Q: The most distinctive residue of this site is a tryptophan, exposed on a helix of the target, a DUF3782 domain-containing protein from a Saprospiraceae bacterium. What does the binder put against it? The two sequences are these.
Target: MQVSFEEIKQLLKDLVISQKETDLKFKETELQFKETDRKLNKMIHQFESQWGKFVESLVSGNLIQLLRGKGIDVHDTSQRRTGIHMGRQFEFDIVAKNGNELVIVEVKSNLNIKAIKDFLEELSHAKEWLDEYASYKIYGAVAYLHASEESPIYAERNGLFVIRATGDSAIITNSESFVPTCW
Starting minibinder: QKTLPEARRAARAARRELDRRIRDVSDLENPPEGASMFQLHEAFFELRRARRQYKLDLREVREAEARQ

Modelled complex:
Amino acid sequence: MQVSFEEIKQLLKDLVISQKETDLKFKETELQFKETDRKLNKMIHQFESQWGKFVESLVSGNLIQLLRGKGIDVHDTSQRRTGIHMGRQFEFDIVAKNGNELVIVEVKSNLNIKAIKDFLEELSHAKEWLDEYASYKIYGAVAYLHASEESPIYAERNGLFVIRATGDSAIITNSESFVPTCW
Amino acid sequence: QKTLPEARRAARAARRELDRRIRDVSDLENPPEGASMFQLHEAFFELRRARRQYKLDLREVREAEARQ
Repeated sequence: MQVSFEEIKQLLKDLVISQKETDLKFKETELQFKETDRKLNKMIHQFESQWGKFVESLVSGNLIQLLRGKGIDVHDTSQRRTGIHMGRQFEFDIVAKNGNELVIVEVKSNLNIKAIKDFLEELSHAKEWLDEYASYKIYGAVAYLHASEESPIYAERNGLFVIRATGDSAIITNSESFVPTCW
Repeated sequence: QKTLPEARRAARAARRELDRRIRDVSDLENPPEGASMFQLHEAFFELRRARRQYKLDLREVREAEARQ
């Protein structure tokens, strides 16, 4: 059973209470912070896991409109396209397509350069892994809520569409001169 | 390189910021809507950053202590 937002909030309330109780004994060593840090890390990870699913749904719900606005007339999306190729398991977060074009979207609530490099490597195998689309034009996109300062620029320079999640919508933020790379 | 007093001041400031961000997340209501969920995600994002910054500042204190 996945941790709900209510469970996450309760864990945080317990943590806040624990912090107050220790303030008066405050000669705390790094060892005492170690337990606090473990609890914080667990809660943050649990929340980010659930939040990633929300961002994925938000992007997927807007994706057709966004891509049509950029001249890619997709009419079909699927989420969590998975498979196994030569013993290697793969998963693409969102795939949007028409009869001859396919856009693969990687979704991160917190985008960084490593994530983009990993995604570019996966894209280099996309026609091999999705062999029914070997004749398609394949484009890539990254979608995010937050990103390191350099990440959106790096993604665009590597030929990726860049999608930022905003409130209850999403936008493509690439420059007007952007030309996507085919994979 | 920070002196030990400078490193300790930075660590104390980062701990106050971390405690503030813990409080911010704890005070948020249920996330009933997309905008509310973005507020909650912003609070967790800032909590993660504050946790990381405090750990970095603590490491600097340890390194400054070792130089003395």

A: The tryptophan is the target's W51, and the binder's second helix meets it with M37 and H41. Around it lies a greasy surface, with the target's F5, L12, L40, I44 and F47, edged by charged residues such as E30, D37 and E48. The binder's first helix covers part of the same surface. Every structure and every ranking discussed here is computed; nothing has been measured in a laboratory.

Q: Start beside that tryptophan, then. The first mutant changes H to F at position 41, Y to G at position 54 and R to Y at position 62, all on helix 2. What is at stake?

A: In the template, H41 packs against the target's W51, S109, L145 and H146, Y54 lies on F33, and R62 forms a salt bridge with E30. The predicted effect is strongly negative, and the template stays. The model finds no dependable placement for this mutant, so there are no new contacts to read. One likely factor is that G54 has no side chain to cover F33, but the three mutations can't be separated.

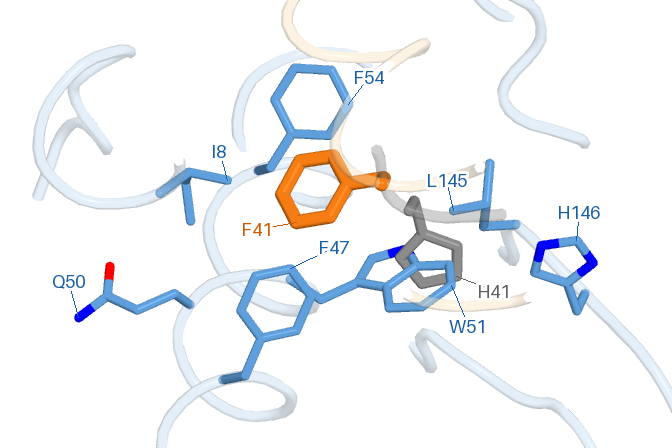
In this close-up of H41F, the old side chain is gray, the new one orange and the target's I8, F47, Q50, W51, F54, L145 and H146 blue. In every panel, a dashed line is a polar contact in that particular model; the text follows the consensus of the predictions, so the two can differ.

Q: The next mutant has D to N at position 19 and E to F at position 29 on helix 1, with Q to E at position 39 on helix 2. What do the old residues do?

A: Very little: D19 only grazes the target's Q19, E29 only grazes K9, and Q39 has no lasting contact. This mutant ranks higher, so all three mutations enter the template. N19 now hydrogen-bonds to the target's Q19 and D23, and F29 lies against F5, I8, K9 and L12. E39 still touches nothing. A large aromatic ring probably suits that mostly nonpolar patch better than a charged E, though the gain belongs to the set.

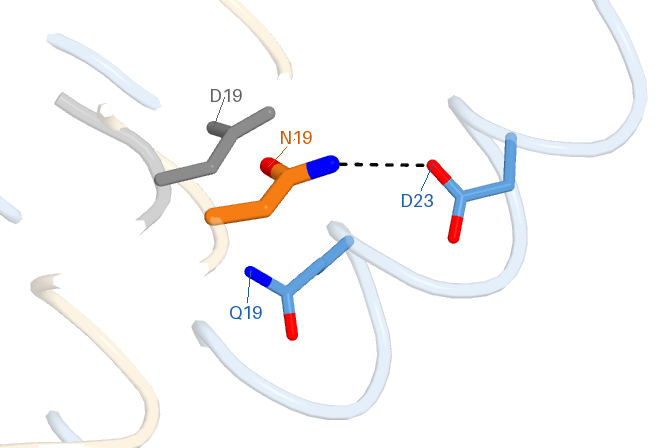
Close-up of D19N with the target's Q19 and D23.

Q: What about L to R at position 47, L to Y at position 58 and R to N at position 59, all on helix 2?

A: L47 sits on the target's L40 and I44, L58 covers T29, E30 and F33, and R59 just reaches E30. This mutant ranks far lower, and the template is unchanged. No reliable complex is predicted, so the new contacts are unknown. A charged R facing two greasy residues is a plausible part of the problem.

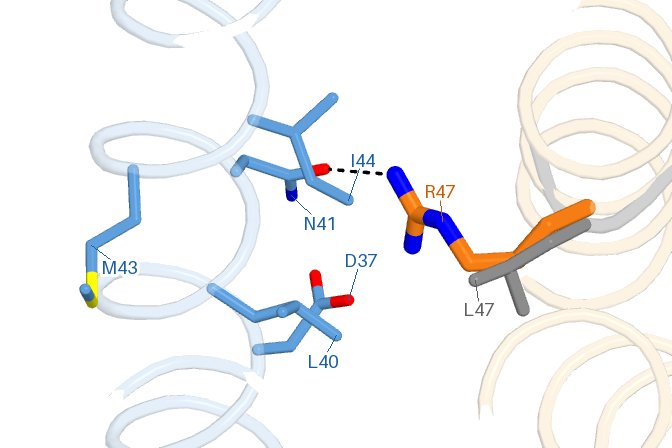
Close-up of L47R with the target's D37, L40, N41, M43 and I44.

Q: Now V to F at position 25 on helix 1, together with R to N at position 62 on helix 2?

A: V25 packs on the target's L12, and R62 holds its salt bridge with E30. The predicted effect is neutral, so the template is kept. F25 reaches L12, M43 and F47, while N62 merely brushes E30. Perhaps the added nonpolar contact offsets the lost charge pair, but the two effects aren't isolated.

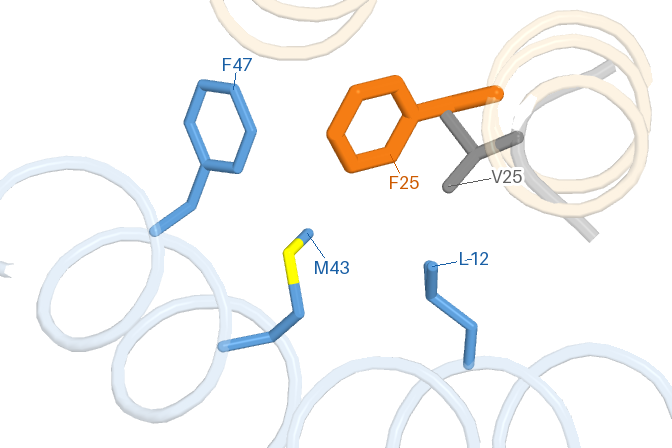
Close-up of V25F with the target's L12, M43 and F47.

Q: Suppose R becomes E at position 51, K becomes R at position 55 and L becomes M at position 58, all on helix 2.

A: R51 and K55 both form salt bridges with the target's D37. R51 also packs on L40 and N41, and L58 on T29, E30 and F33. This mutant is expected to reduce affinity severely, so nothing carries forward. E51 now sits near D37 with the same negative charge, while R55 keeps its salt bridge and M58 touches F26 and F33. Repulsion at position 51 is a reasonable suspect, although the first helix also loses contacts with E28, F33 and L40.

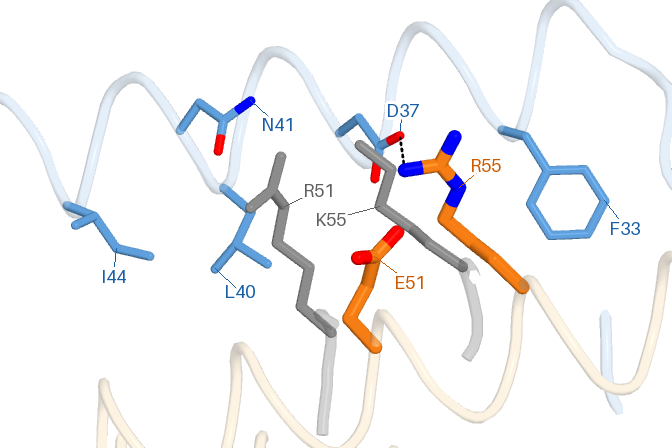
Close-up of R51E and K55R with the target's F33, D37, L40, N41 and I44.

Q: The next mutant takes F to E at position 38, L to Y at position 40 and Y to L at position 54, again on helix 2.

A: F38 lies on the target's L145 and G167, L40 on F5 and F47, and Y54 on F33 with a hydrogen bond to E28. The mutant ranks far lower, and the template stands. The prediction offers no trustworthy pose. Putting a charged E where an aromatic ring met L145 probably hurts, and L54 can't make a side-chain hydrogen bond to E28.

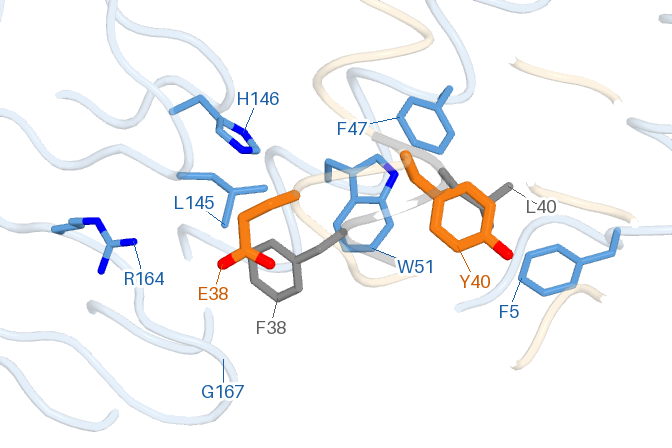
Close-up of F38E and L40Y with the target's F5, F47, W51, L145, H146, R164 and G167.

Q: Do gentler swaps behave differently: F to L at position 29 on helix 1, with F to L at position 38 and F to W at position 44 on helix 2?

A: F29 covers the target's F5, I8, K9 and L12, F38 meets L145 and G167, and F44 packs on M43, I44 and F47. Again the predicted effect is strongly negative, and the template remains. No confident arrangement emerges. Two aromatic rings are lost and a third side chain grows, so either kind of change could be responsible.

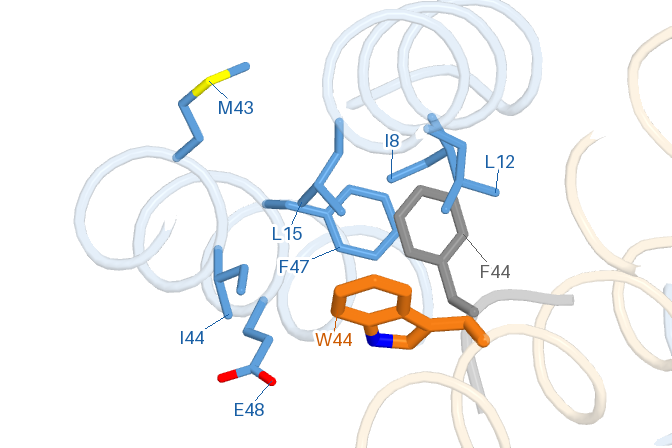
Close-up of F44W with the target's I8, L12, L15, M43, I44, F47 and E48.

Q: And a mutant that stays nonpolar throughout, with L to F at position 47 and L to I at position 58 on helix 2?

A: L47 packs on the target's L40 and I44, and L58 on T29, E30 and F33. Affinity is expected to fall sharply, so the template holds. The binder isn't placed reliably. F47 may be too large for its spot, but without contacts that stays a guess.

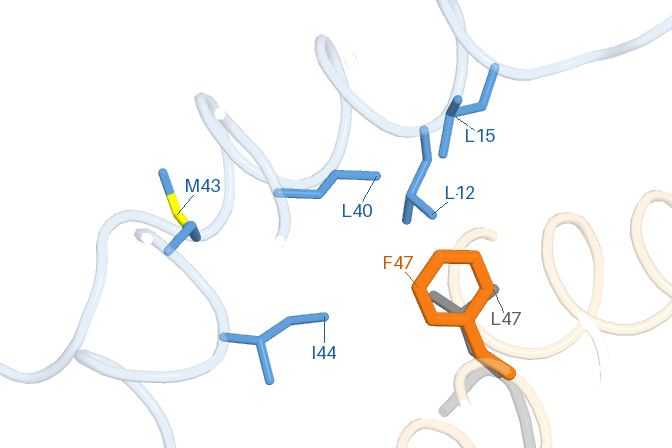
Close-up of L47F with the target's L12, L15, L40, M43 and I44.

Q: What if R becomes A at position 15 on helix 1, and Y becomes N at position 54 on helix 2?

A: R15 has a salt bridge with the target's E28 and packs on F33; Y54 touches the same two residues. This mutant ranks far lower and isn't adopted. The binder shifts on the target, leaving A15 with only slight contact to I17, Q19 and T22, and N54 with little more than a touch of I17. Both mutations shorten side chains that shared E28 and F33, which may loosen that end of the interface.

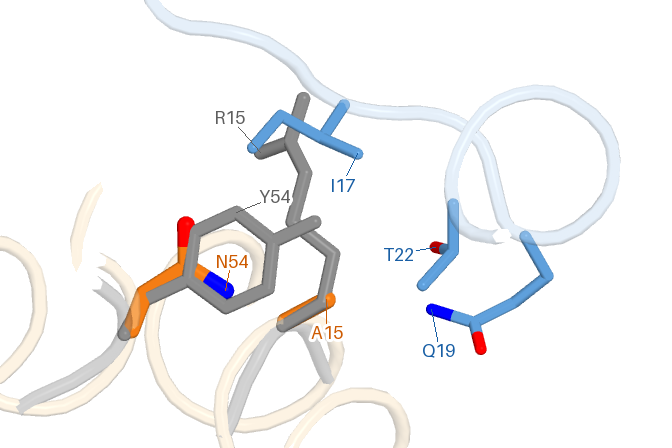
Close-up of R15A and Y54N with the target's I17, Q19 and T22, the old binder laid onto the new pose.

Q: Next come P to S at position 31, in the loop between the helices, and E to D at position 42 on helix 2.

A: P31 has no lasting contact, and E42 only skims the target's H146. The mutant ranks far higher, and both mutations join the template. D42 forms a salt bridge with R80, while S31 still touches nothing. Nearby, P32 and E33 gain backbone hydrogen bonds to N112 and K108. F38 leaves L145 and G167, and in the new template it lies against W51, F54, Q79, R80, D93 and I94. The opposite charges of D42 and R80 plausibly help, but S31 can't be excluded as a contributor.

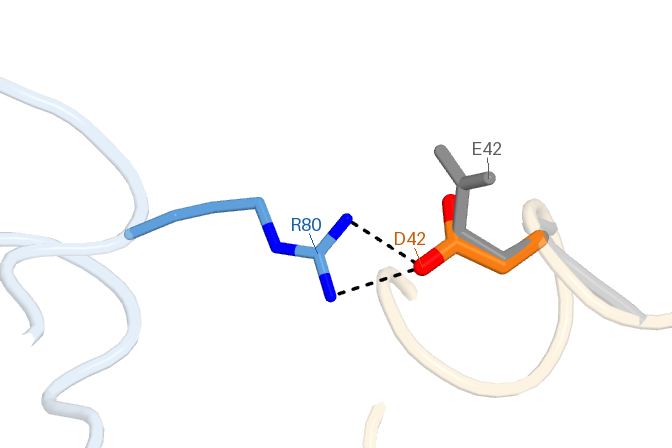
Close-up of E42D with the target's R80, the old binder laid onto the new pose.

Q: On that template, try L to E at position 18 on helix 1, with F to Y at position 38 and L to F at position 40 on helix 2.

A: L18 packs on the target's F33 and L40, F38 has the broad contacts just described, and L40 sits on F47. The predicted effect is strongly negative, so the template is retained. The pose moves: E18 bonds to Q19 instead, Y38 keeps only R80, and F40 stays on F47. A charged E is a poor match for F33 and L40, which likely contributes.

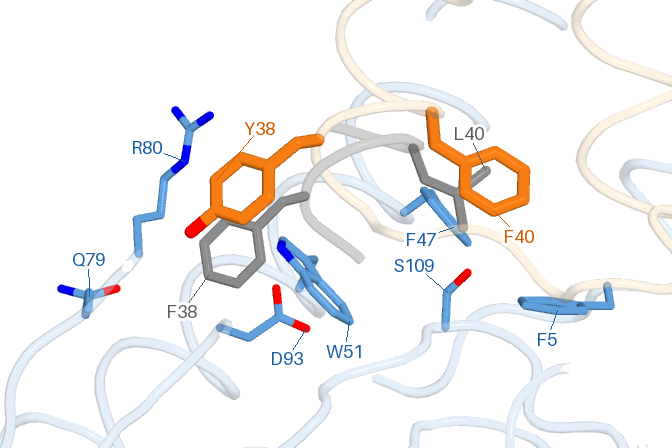
Close-up of F38Y and L40F with the target's F5, F47, W51, Q79, R80, D93 and S109.

Q: Three mutations on helix 1 follow: R to S at position 12, N to L at position 19 and S to Y at position 26.

A: R12 packs on the target's L24, N19 hydrogen-bonds to Q19, and S26 packs on L12. The mutant ranks about level, and the template is kept. S12 loses its contact, L19 still packs on Q19 without the hydrogen bond, and Y26 grazes K9 and L12. These contacts may simply matter little, or small effects may cancel.

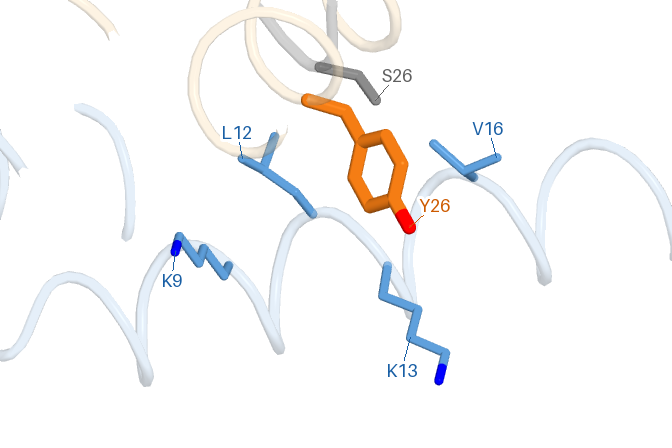
Close-up of S26Y with the target's K9, L12, K13 and V16.

Q: How about R to D at position 8 on helix 1, with P to W at position 32 in the loop?

A: R8 sits near the target's K27, a like charge, while P32 packs on K114 and makes a backbone hydrogen bond to N112. This mutant ranks lower and is set aside. D8 barely meets K27, and W32 touches nothing. E33 also loses its backbone bond to K108, so the bulky W may disturb the loop.

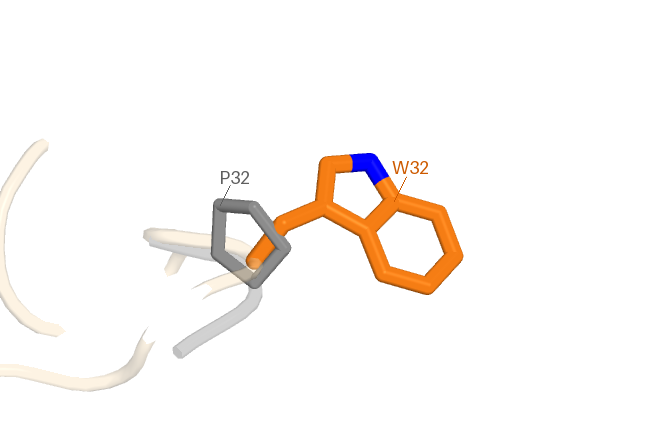
Close-up of P32W, with no target residue near enough to be drawn and the old binder laid onto the new pose.

Q: Then L to M at position 18 on helix 1, and R to F at position 51 on helix 2?

A: L18 packs on the target's F33 and L40, and R51 pairs with D37 while covering L40 and N41. The mutant is expected to reduce affinity, so the template stays. M18 only grazes L40, and F51 packs on D37 and L40. F51 has no charge with which to answer D37, a likely cost.

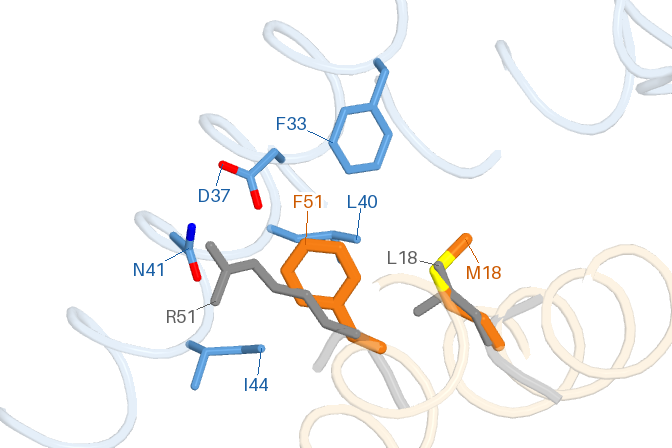
Close-up of R51F and L18M with the target's F33, D37, L40, N41 and I44.

Q: What of F to A at position 44 and L to M at position 47, both on helix 2?

A: F44 covers the target's M43, I44 and F47, beside L47 on L40 and I44. The mutant ranks far lower and is dropped. No dependable pose is predicted. A44 is much smaller than F, so it probably leaves that greasy surface poorly covered.

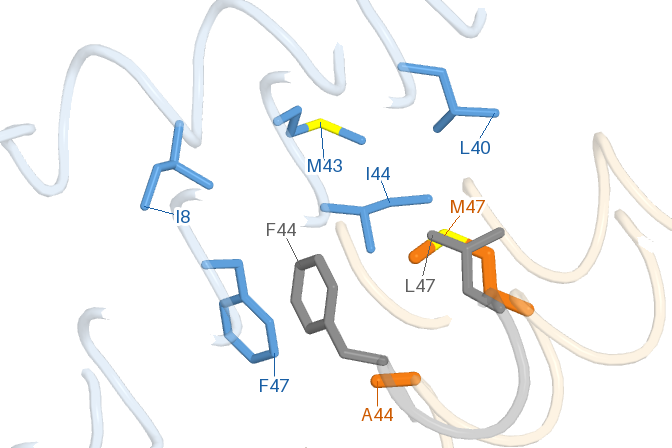
Close-up of L47M and F44A with the target's I8, L40, M43, I44 and F47.

Q: And N back to D at position 19 on helix 1, with F to K at position 45 on helix 2?

A: N19 hydrogen-bonds to the target's Q19, while F45 has no lasting contact. The predicted effect is negative, and the template is unchanged. D19 loses Q19, yet K45 gains salt bridges with D93 and E106. Evidently those new charge pairs don't rescue the ranking; the contacts don't fully show why.

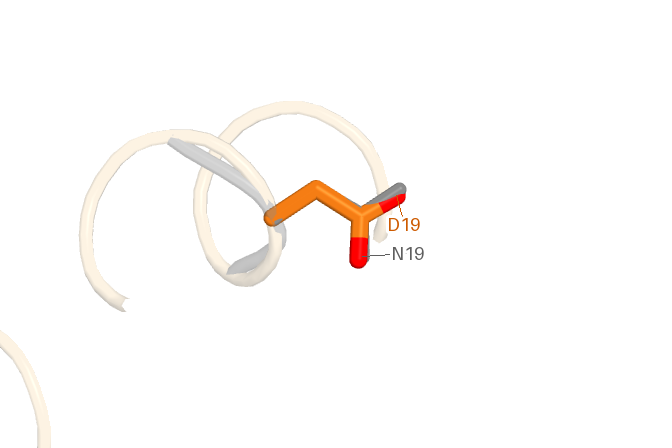
Close-up of N19D, with no target residue near enough to be drawn and the old binder laid onto the new pose.

Q: Consider R to L at position 8 and R to K at position 16, both on helix 1.

A: R8 lies near the target's K27, and R16 packs on L24. The mutant ranks about the same, so the template is kept. L8 barely touches K27, and K16 loses L24. Removing one like charge near K27 brings no clear gain, perhaps because this edge contributes little.

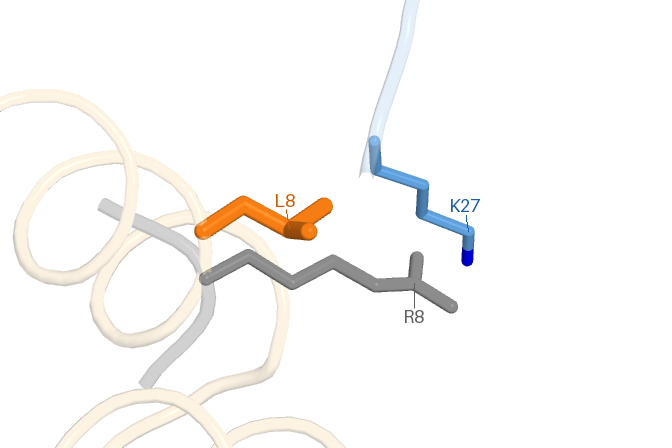
Close-up of R8L with the target's K27.

Q: Which design stands as the overall best, and how does it compare with the start?

A: It is the mutant that brought in S31 and D42, on top of N19, F29 and E39. It ranks far higher than the starting design, with a confidently predicted interface. Whether it really binds is unknown.
Best design: QKTLPEARRAARAARRELNRRIRDVSDLFNSPEGASMFELHDAFFELRRARRQYKLDLREVREAEARQ

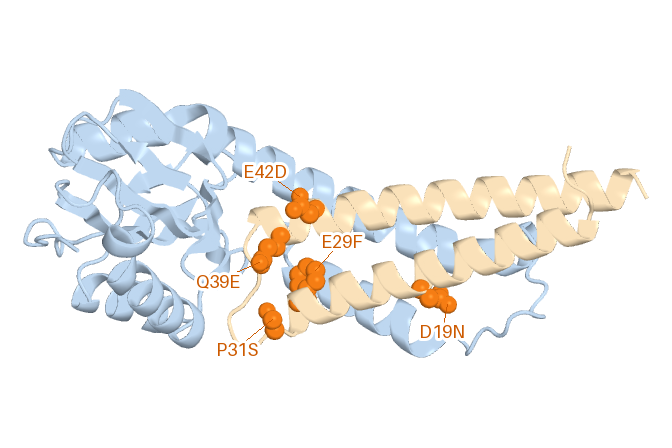
The whole final complex, with the target pale blue, the binder pale orange and the side chains that differ from the start shown as orange spheres.

Q: So what does this target want from a binder?

A: The predictions favor a nonpolar core on helix 2. F38, L40, F44 and L47 face the target's greasy surface around L40, I44, F47 and W51, and every mutant that changes any of them ranks far lower, even with nonpolar replacements. F29 on helix 1 extends that core over F5, I8 and L12. L58 and Y54 cover F33, and their mutants fare equally badly. All of these came with other mutations, so no single position is proven essential.

Around the core, charge should be complementary: R51 and K55 for the target's D37, D42 for R80, and R15 for E28. Avoid a negative side chain facing D37, and charged ones on the greasy patch. At position 18, L is preferred over E or M, and P32 looks better left alone, again with the doubt of paired mutations. More freedom appears at positions 12, 16, 25 and 26, where the changes tried rank about level. R62 tolerates N in one mutant, despite losing its salt bridge with E30. Position 19 is less clear: N arrives with a gain and D returns with a loss, yet L ranks about level.